User: A tryptophan stands out on one helix of this site, in a PadR family transcriptional regulator from Planococcaceae. How does the minibinder meet it?

Target: MERSAMDGWPGDLRSGVLALAVLSQLKEPRNSANLIRILEQRGLLENFGTLAPMLRQLEKQKLLLGDWDGARDGPQKYYTLSEKGADTFSQMTEEWRKVAEELQKLIEGDGSDDID

Starting binder: SYFEELRAARAAEEAEDAGLPPEERFWRLLRRQLRLFGRIHAFVFDEPFDEAKVDRAVARLRQ

Predicted complex (target, then binder):
Amino acid sequence: MERSAMDGWPGDLRSGVLALAVLSQLKEPRNSANLIRILEQRGLLENFGTLAPMLRQLEKQKLLLGDWDGARDGPQKYYTLSEKGADTFSQMTEEWRKVAEELQKLIEGDGSDDID
Amino acid sequence: SYFEELRAARAAEEAEDAGLPPEERFWRLLRRQLRLFGRIHAFVFDEPFDEAKVDRAVARLRQ
């Protein structure tokens, strides 16, 4: 298993990042295999066993809609944001964005004292 | 609502932070980002939020 950028973080913080990442990818319907691939490629999924409980919990909270597709390869469950899920994701990202903008201002304002 | 409380807490912290030096403001902003992730977890799993985990994470990063 490759090392995650979040190695050493408390599990709850990593879980929160995973939740946000999952919601961000479900503006269009996706199954869990697709989600695993996307999140693994970005280093956001340390333990594949954590995704299924996350998806179940998000669906339980009515943030996701689940639908079974009678596809050619047998039934596969697809997830997408519900209306509540899209609103919740929007609120999460707005809070994230406000702080991220302030951090970026500090970085750019402190970006160097190269006054050349 | 849950996010209304989060927004109110952020606003109160921003007021407290207004006079801090840039270095301390950086750490306060980073703490807010880490808190957001922890609160997202608590919301999704319907669990109490544990602020001490966030504070410990910030302290570790500052070492």

Advisor: All structures and outcomes here are computed, not measured. The binder's second helix surrounds that tryptophan, target W96, with Q33, L36 and F37. Its first helix lies against target T88 to K98, and its third reaches target G8 to D12. This design is our template, the running best against which each mutant is compared.

User: What does F3M+R10N+F43M do?

Advisor: It is computed to be unfavorable. Binder F3 originally rests on target T88, Q91 and M92, binder R10 forms a salt bridge with target E95, and binder F43 only grazes the surface. The mutant has no reliable placement, so its new contacts are unknown.

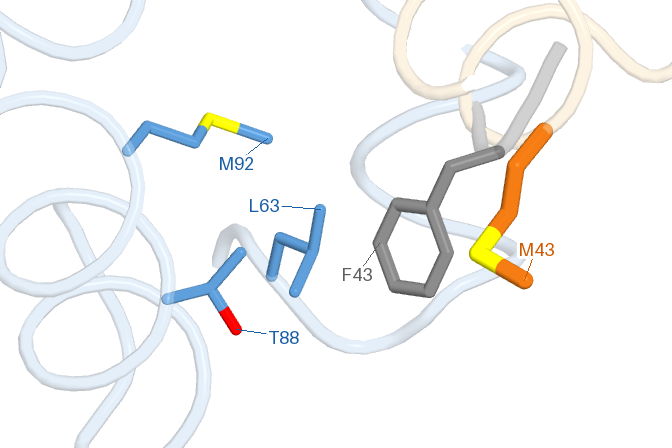
F43M overlaid on the template's pose, with the old side chain gray, the new one orange, and target L63, T88 and M92 blue. Throughout, dashed lines are the polar contacts of just the one model drawn; the text follows the consensus of the predictions, so the two can differ.

User: And L29W+R32M+H41F?

Advisor: This is a poorer predicted binder, with an uncertain pose. In the template, L29 and R32 touch target V99, while binder H41 hydrogen-bonds to target D12 and S15. Phenylalanine cannot make those bonds, and tryptophan may crowd its neighbors.

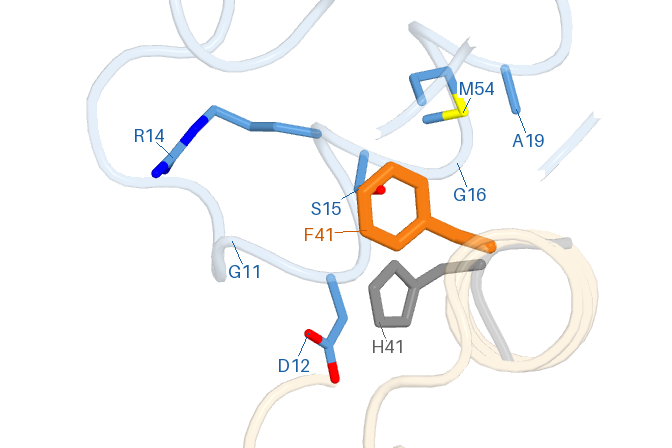
H41F overlaid on the template's pose, near target D12, S15 and G16.

User: What about F3L+R10N+L34V?

Advisor: It underperforms in silico, and no convincing complex emerges. Besides giving up an aromatic ring and a charge on the first helix, it shortens binder L34, which nestles against target W9 and L13. The three effects cannot be separated.

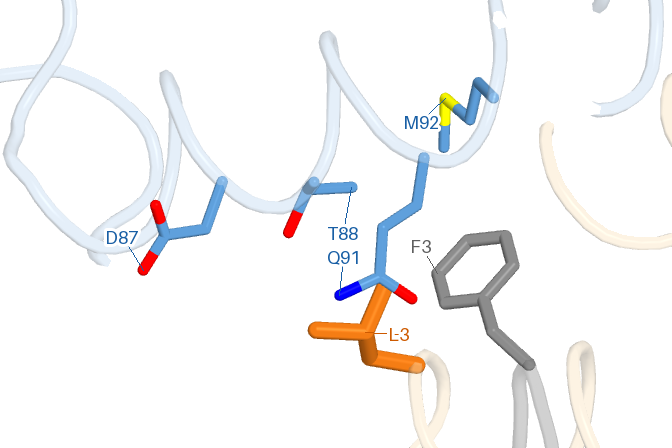
F3L beside target T88, Q91 and M92.

User: How does R10Y+I40S+R60Y fare?

Advisor: It is predicted to be damaging, and its pose is unresolved. Binder I40 covers target G16 and M92, a nonpolar patch that small, polar serine probably suits poorly. The arginines that bond to target E95 and the target G8 backbone also go.

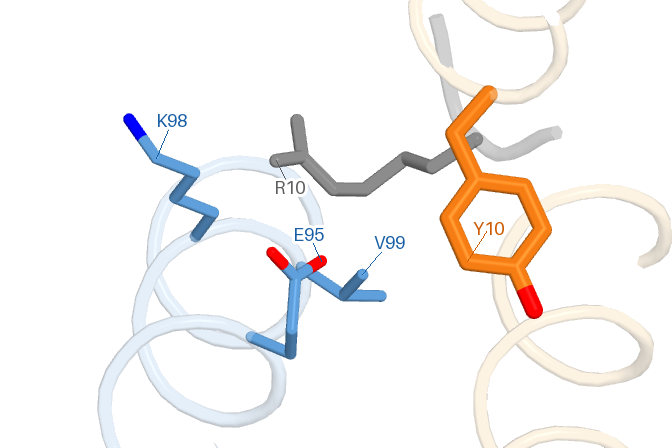
R10Y overlaid on the template's pose, near target E95, K98 and V99.

User: And I40R+F45H?

Advisor: A weaker binder is expected. Binder I40 becomes charged, and binder F45, which leans on target M54 and Q57, becomes more polar. Lost hydrophobic packing is plausible, though there is no dependable pose to show it.

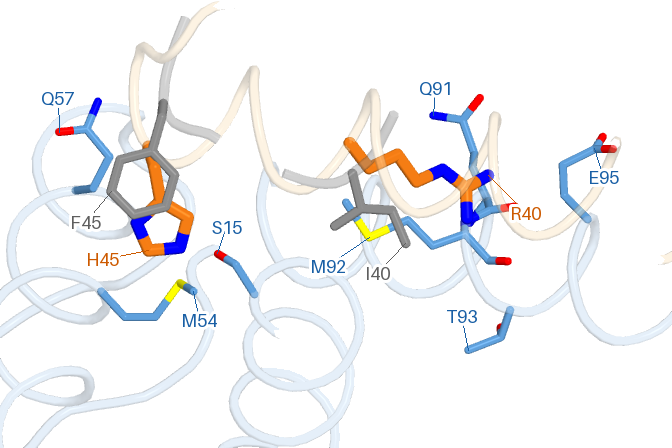
I40R and F45H overlaid on the template's pose, near target M54, Q57 and M92.

User: What happens with L36R+I40T+K53M?

Advisor: It is computed to be unfavorable and cannot be placed reliably. Binder L36 normally lies against target E95 and W96, and binder K53 pairs with target D12. Position 40 again turns polar, suggesting a hydrophobic preference, although it never changes alone.

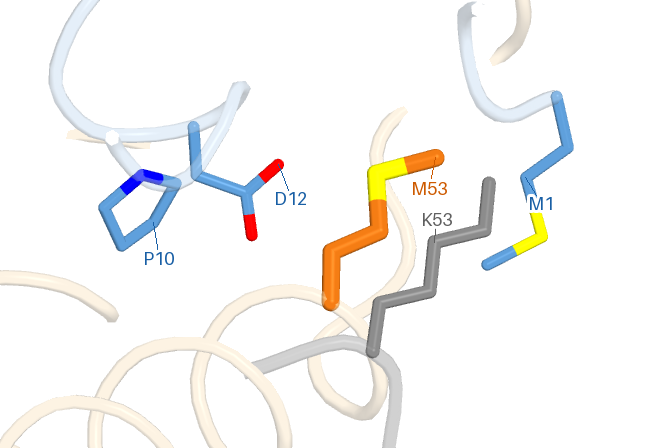
K53M beside target M1, P10 and D12.

User: And Q33K+F37V+F45D?

Advisor: This mutant underperforms in silico, with no clear binding arrangement. Binder Q33 hydrogen-bonds to the target W96 backbone, while binder F37 sits among target W9, L13, G16, V17 and W96. Valine probably underfills that space, and aspartate would put charge beside target M54.

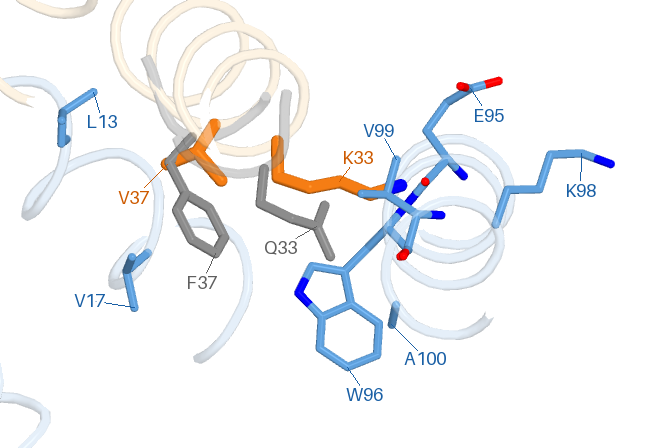
Q33K and F37V overlaid on the template's pose, near target L13, V17 and W96.

User: What does L20A+W27F do?

Advisor: It is predicted to be advantageous and becomes the template. Neither position, one in a loop and one on the second helix, steadily touches the target before or after. Binder R25 and R60 even lose bonds to target E102 and G8, so the contacts don't explain the gain.

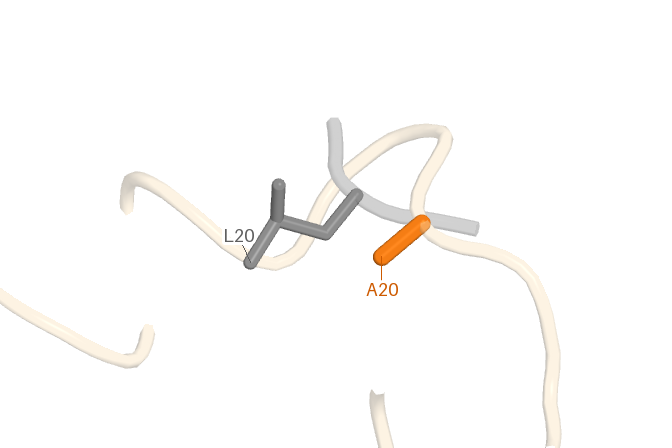
L20A, with no target residue close enough to draw.

User: How about F43L+K53S+L61I?

Advisor: It is a poorer predicted binder. In the template, F43 touches target L63, binder K53 pairs with target D12, and binder L61 brushes target W9. Without a trustworthy mutant pose, the cause stays open.

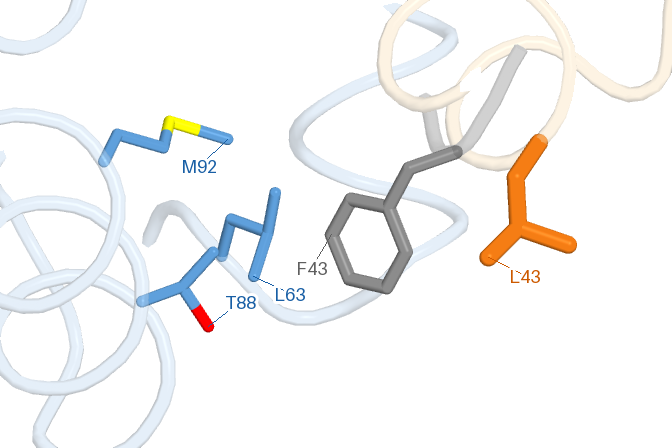
F43L overlaid on the template's pose, near target L63, T88 and M92.

User: And S1T+R10Q?

Advisor: The pair is predicted to be damaging, leaving the pose uncertain. Binder S1 only skims target Q91, whereas binder R10 has a salt bridge to target E95. Neutral glutamine cannot preserve that bridge, which may matter in this template.

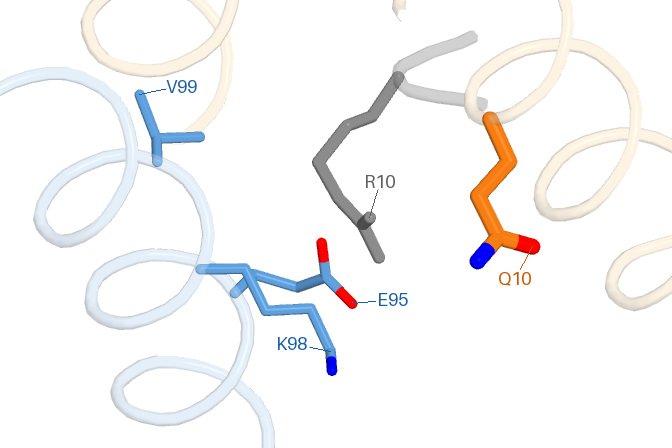
R10Q overlaid on the template's pose, near target E95, K98 and V99.

User: What about F26L+K53S+L61I?

Advisor: It outperforms in silico, and all three mutations carry forward. Binder L26 keeps target L106 but releases target L103, and binder I61 has no steady contact. Binder S53 stays on target P10 and replaces the salt bridge to target D12 with a hydrogen bond. K53S+L61I underperforms alongside F43L, so the accompanying mutation appears to matter.

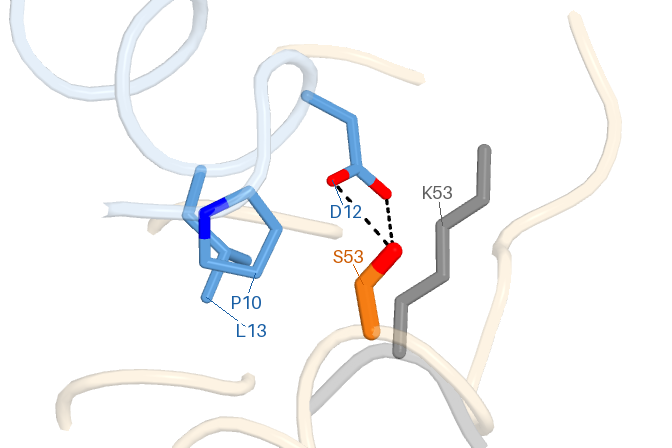
K53S beside target P10, D12 and L13.

User: How does L6R+R10W+V44L fare?

Advisor: It is expected to be a weaker binder. The salt bridge to target E95 moves from binder position 10 to R6, while binder W10 lies on target K98 and V99. Binder L44 keeps its backbone bonds but stops packing against target Q57, and binder F43 loses its backbone bond to target Q61. The longer leucine may disturb this end of the helix.

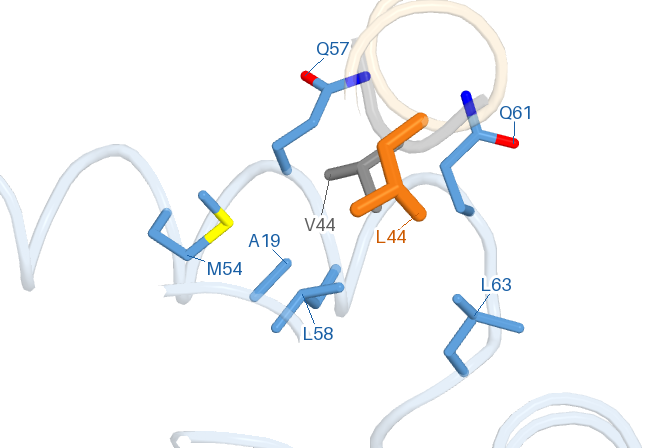
V44L beside target Q57, L58 and Q61.

User: And L6N+R10E+P22Y+V54Y?

Advisor: This is a far poorer predicted binder. Binder E10 loses the salt bridge to target E95 and may repel it, while binder F43 and S53 lose hydrogen bonds to target Q61 and D12. Binder Y54 makes no steady contact. A new bond from binder N6 to target E95, and binder Y22 resting on target L106 and D110, evidently don't compensate.

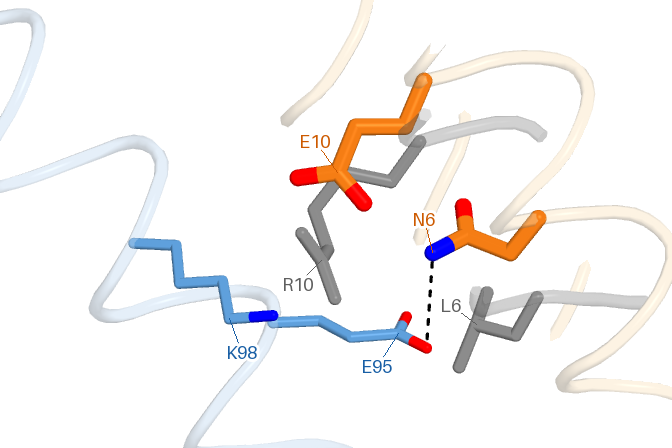
L6N and R10E beside target E95 and K98.

User: What does F3L+R32M+F43L+R60V do?

Advisor: It is computed to be favorable and becomes the template. Binder M32 keeps target V99, binder V60 packs against target G8 instead of hydrogen-bonding, and binder R56 and I61 gain target P10 and W9. Uncharged side chains may suit target V99 and G8 better here. However, binder positions 2, 3, 10 and 43 lose contacts, so that explanation is partial.

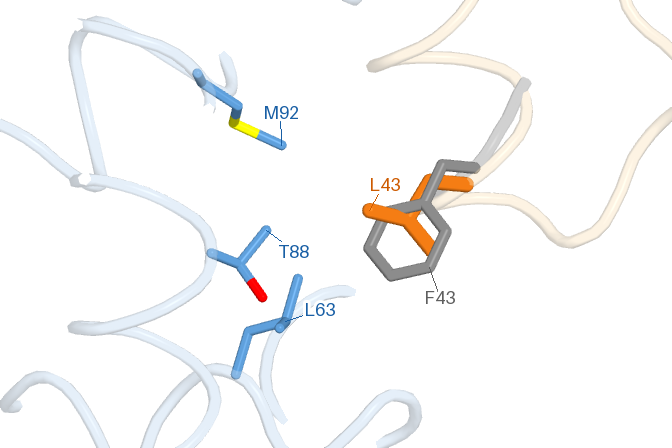
F43L beside target L63, T88 and M92.

User: And R10N+L30I+L43M+S53R?

Advisor: It underperforms in silico. Binder positions 10 and 30 have no steady contact either way, binder M43 settles onto target T88 and M92, and binder R53 forms a salt bridge with target D12. Lost packing may outweigh these gains, since binder position 53 leaves target L13 and binder R56 leaves target P10.

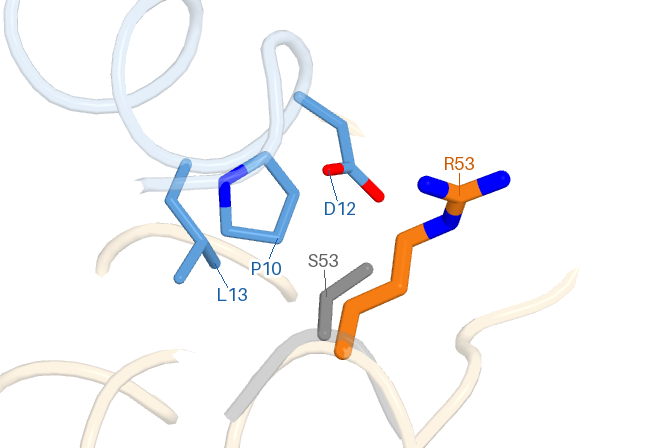
S53R beside target P10, D12 and L13.

User: What about R10N+A18E+R39Y?

Advisor: A stronger binder is expected, and this mutant becomes the template. None of these positions steadily touches the target before or after, so R10N has no salt bridge to break here. Binder L6 and R7 gain target E95, binder L36 gains target M92, and binder F37 loses target W9. The benefit may be indirect.

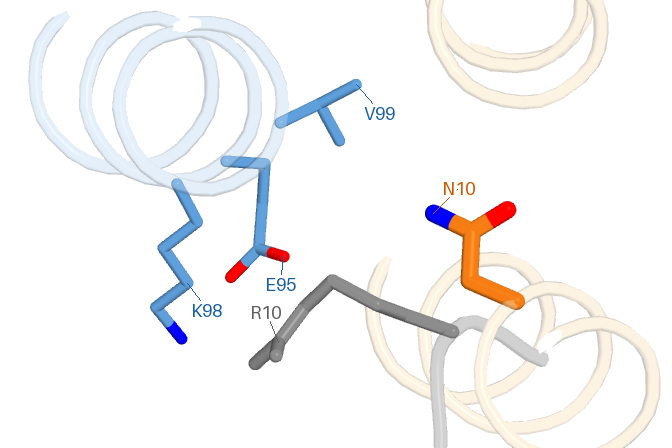
R10N beside target E95, K98 and V99.

User: And L6F+S53L?

Advisor: The pair is predicted to be damaging. Binder F6 touches target E95 as leucine does. Binder L53 lies against target P10, D12 and L13 but cannot make serine's hydrogen bond, and binder L36 loses target M92. Those losses may outweigh new hydrogen bonds from binder R7 and H41.

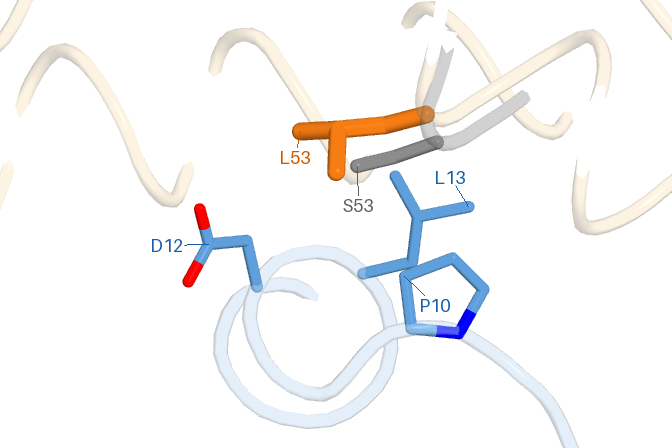
S53L beside target P10, D12 and L13.

User: Which design is best overall?

Advisor: The template that includes R10N+A18E+R39Y is a far better predicted binder than the start, with a confidently modelled interface. Altogether it carries F3L+R10N+A18E+L20A+F26L+W27F+R32M+R39Y+F43L+K53S+R60V+L61I.

Final binder: SYLEELRAANAAEEAEDEGAPPEERLFRLLRMQLRLFGYIHALVFDEPFDEASVDRAVAVIRQ

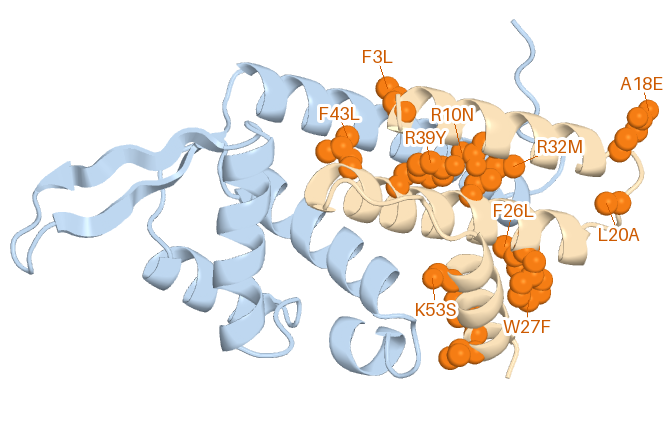
The final complex, with the target pale blue, the binder pale orange, and side chains that differ from the start as orange spheres.

User: What does this target want from a binder?

Advisor: The predictions favor a largely hydrophobic second helix. Binder L36 and F37 meet target W96, binder L34 covers target W9 and L13, and binder I40 covers target G16, L20 and M92. At one end, binder L26, L29 and M32 line target V99, L103 and L106. At the other, binder V44 and F45 meet target M54, Q57 and L58.

Polar groups fit where they have partners: binder Q33 with the target W96 backbone, binder H41 with target S15, binder S53 with target D12, and binder R7 and R25 with target E95 and E102.

Because mutations always come in groups, single-position lessons are inferences. With that caution, the predictions favor keeping position 37 large and aromatic and position 53 small and polar, while avoiding polar or charged replacements at binder positions 36, 40 and 45, and an acidic side chain beside target E95.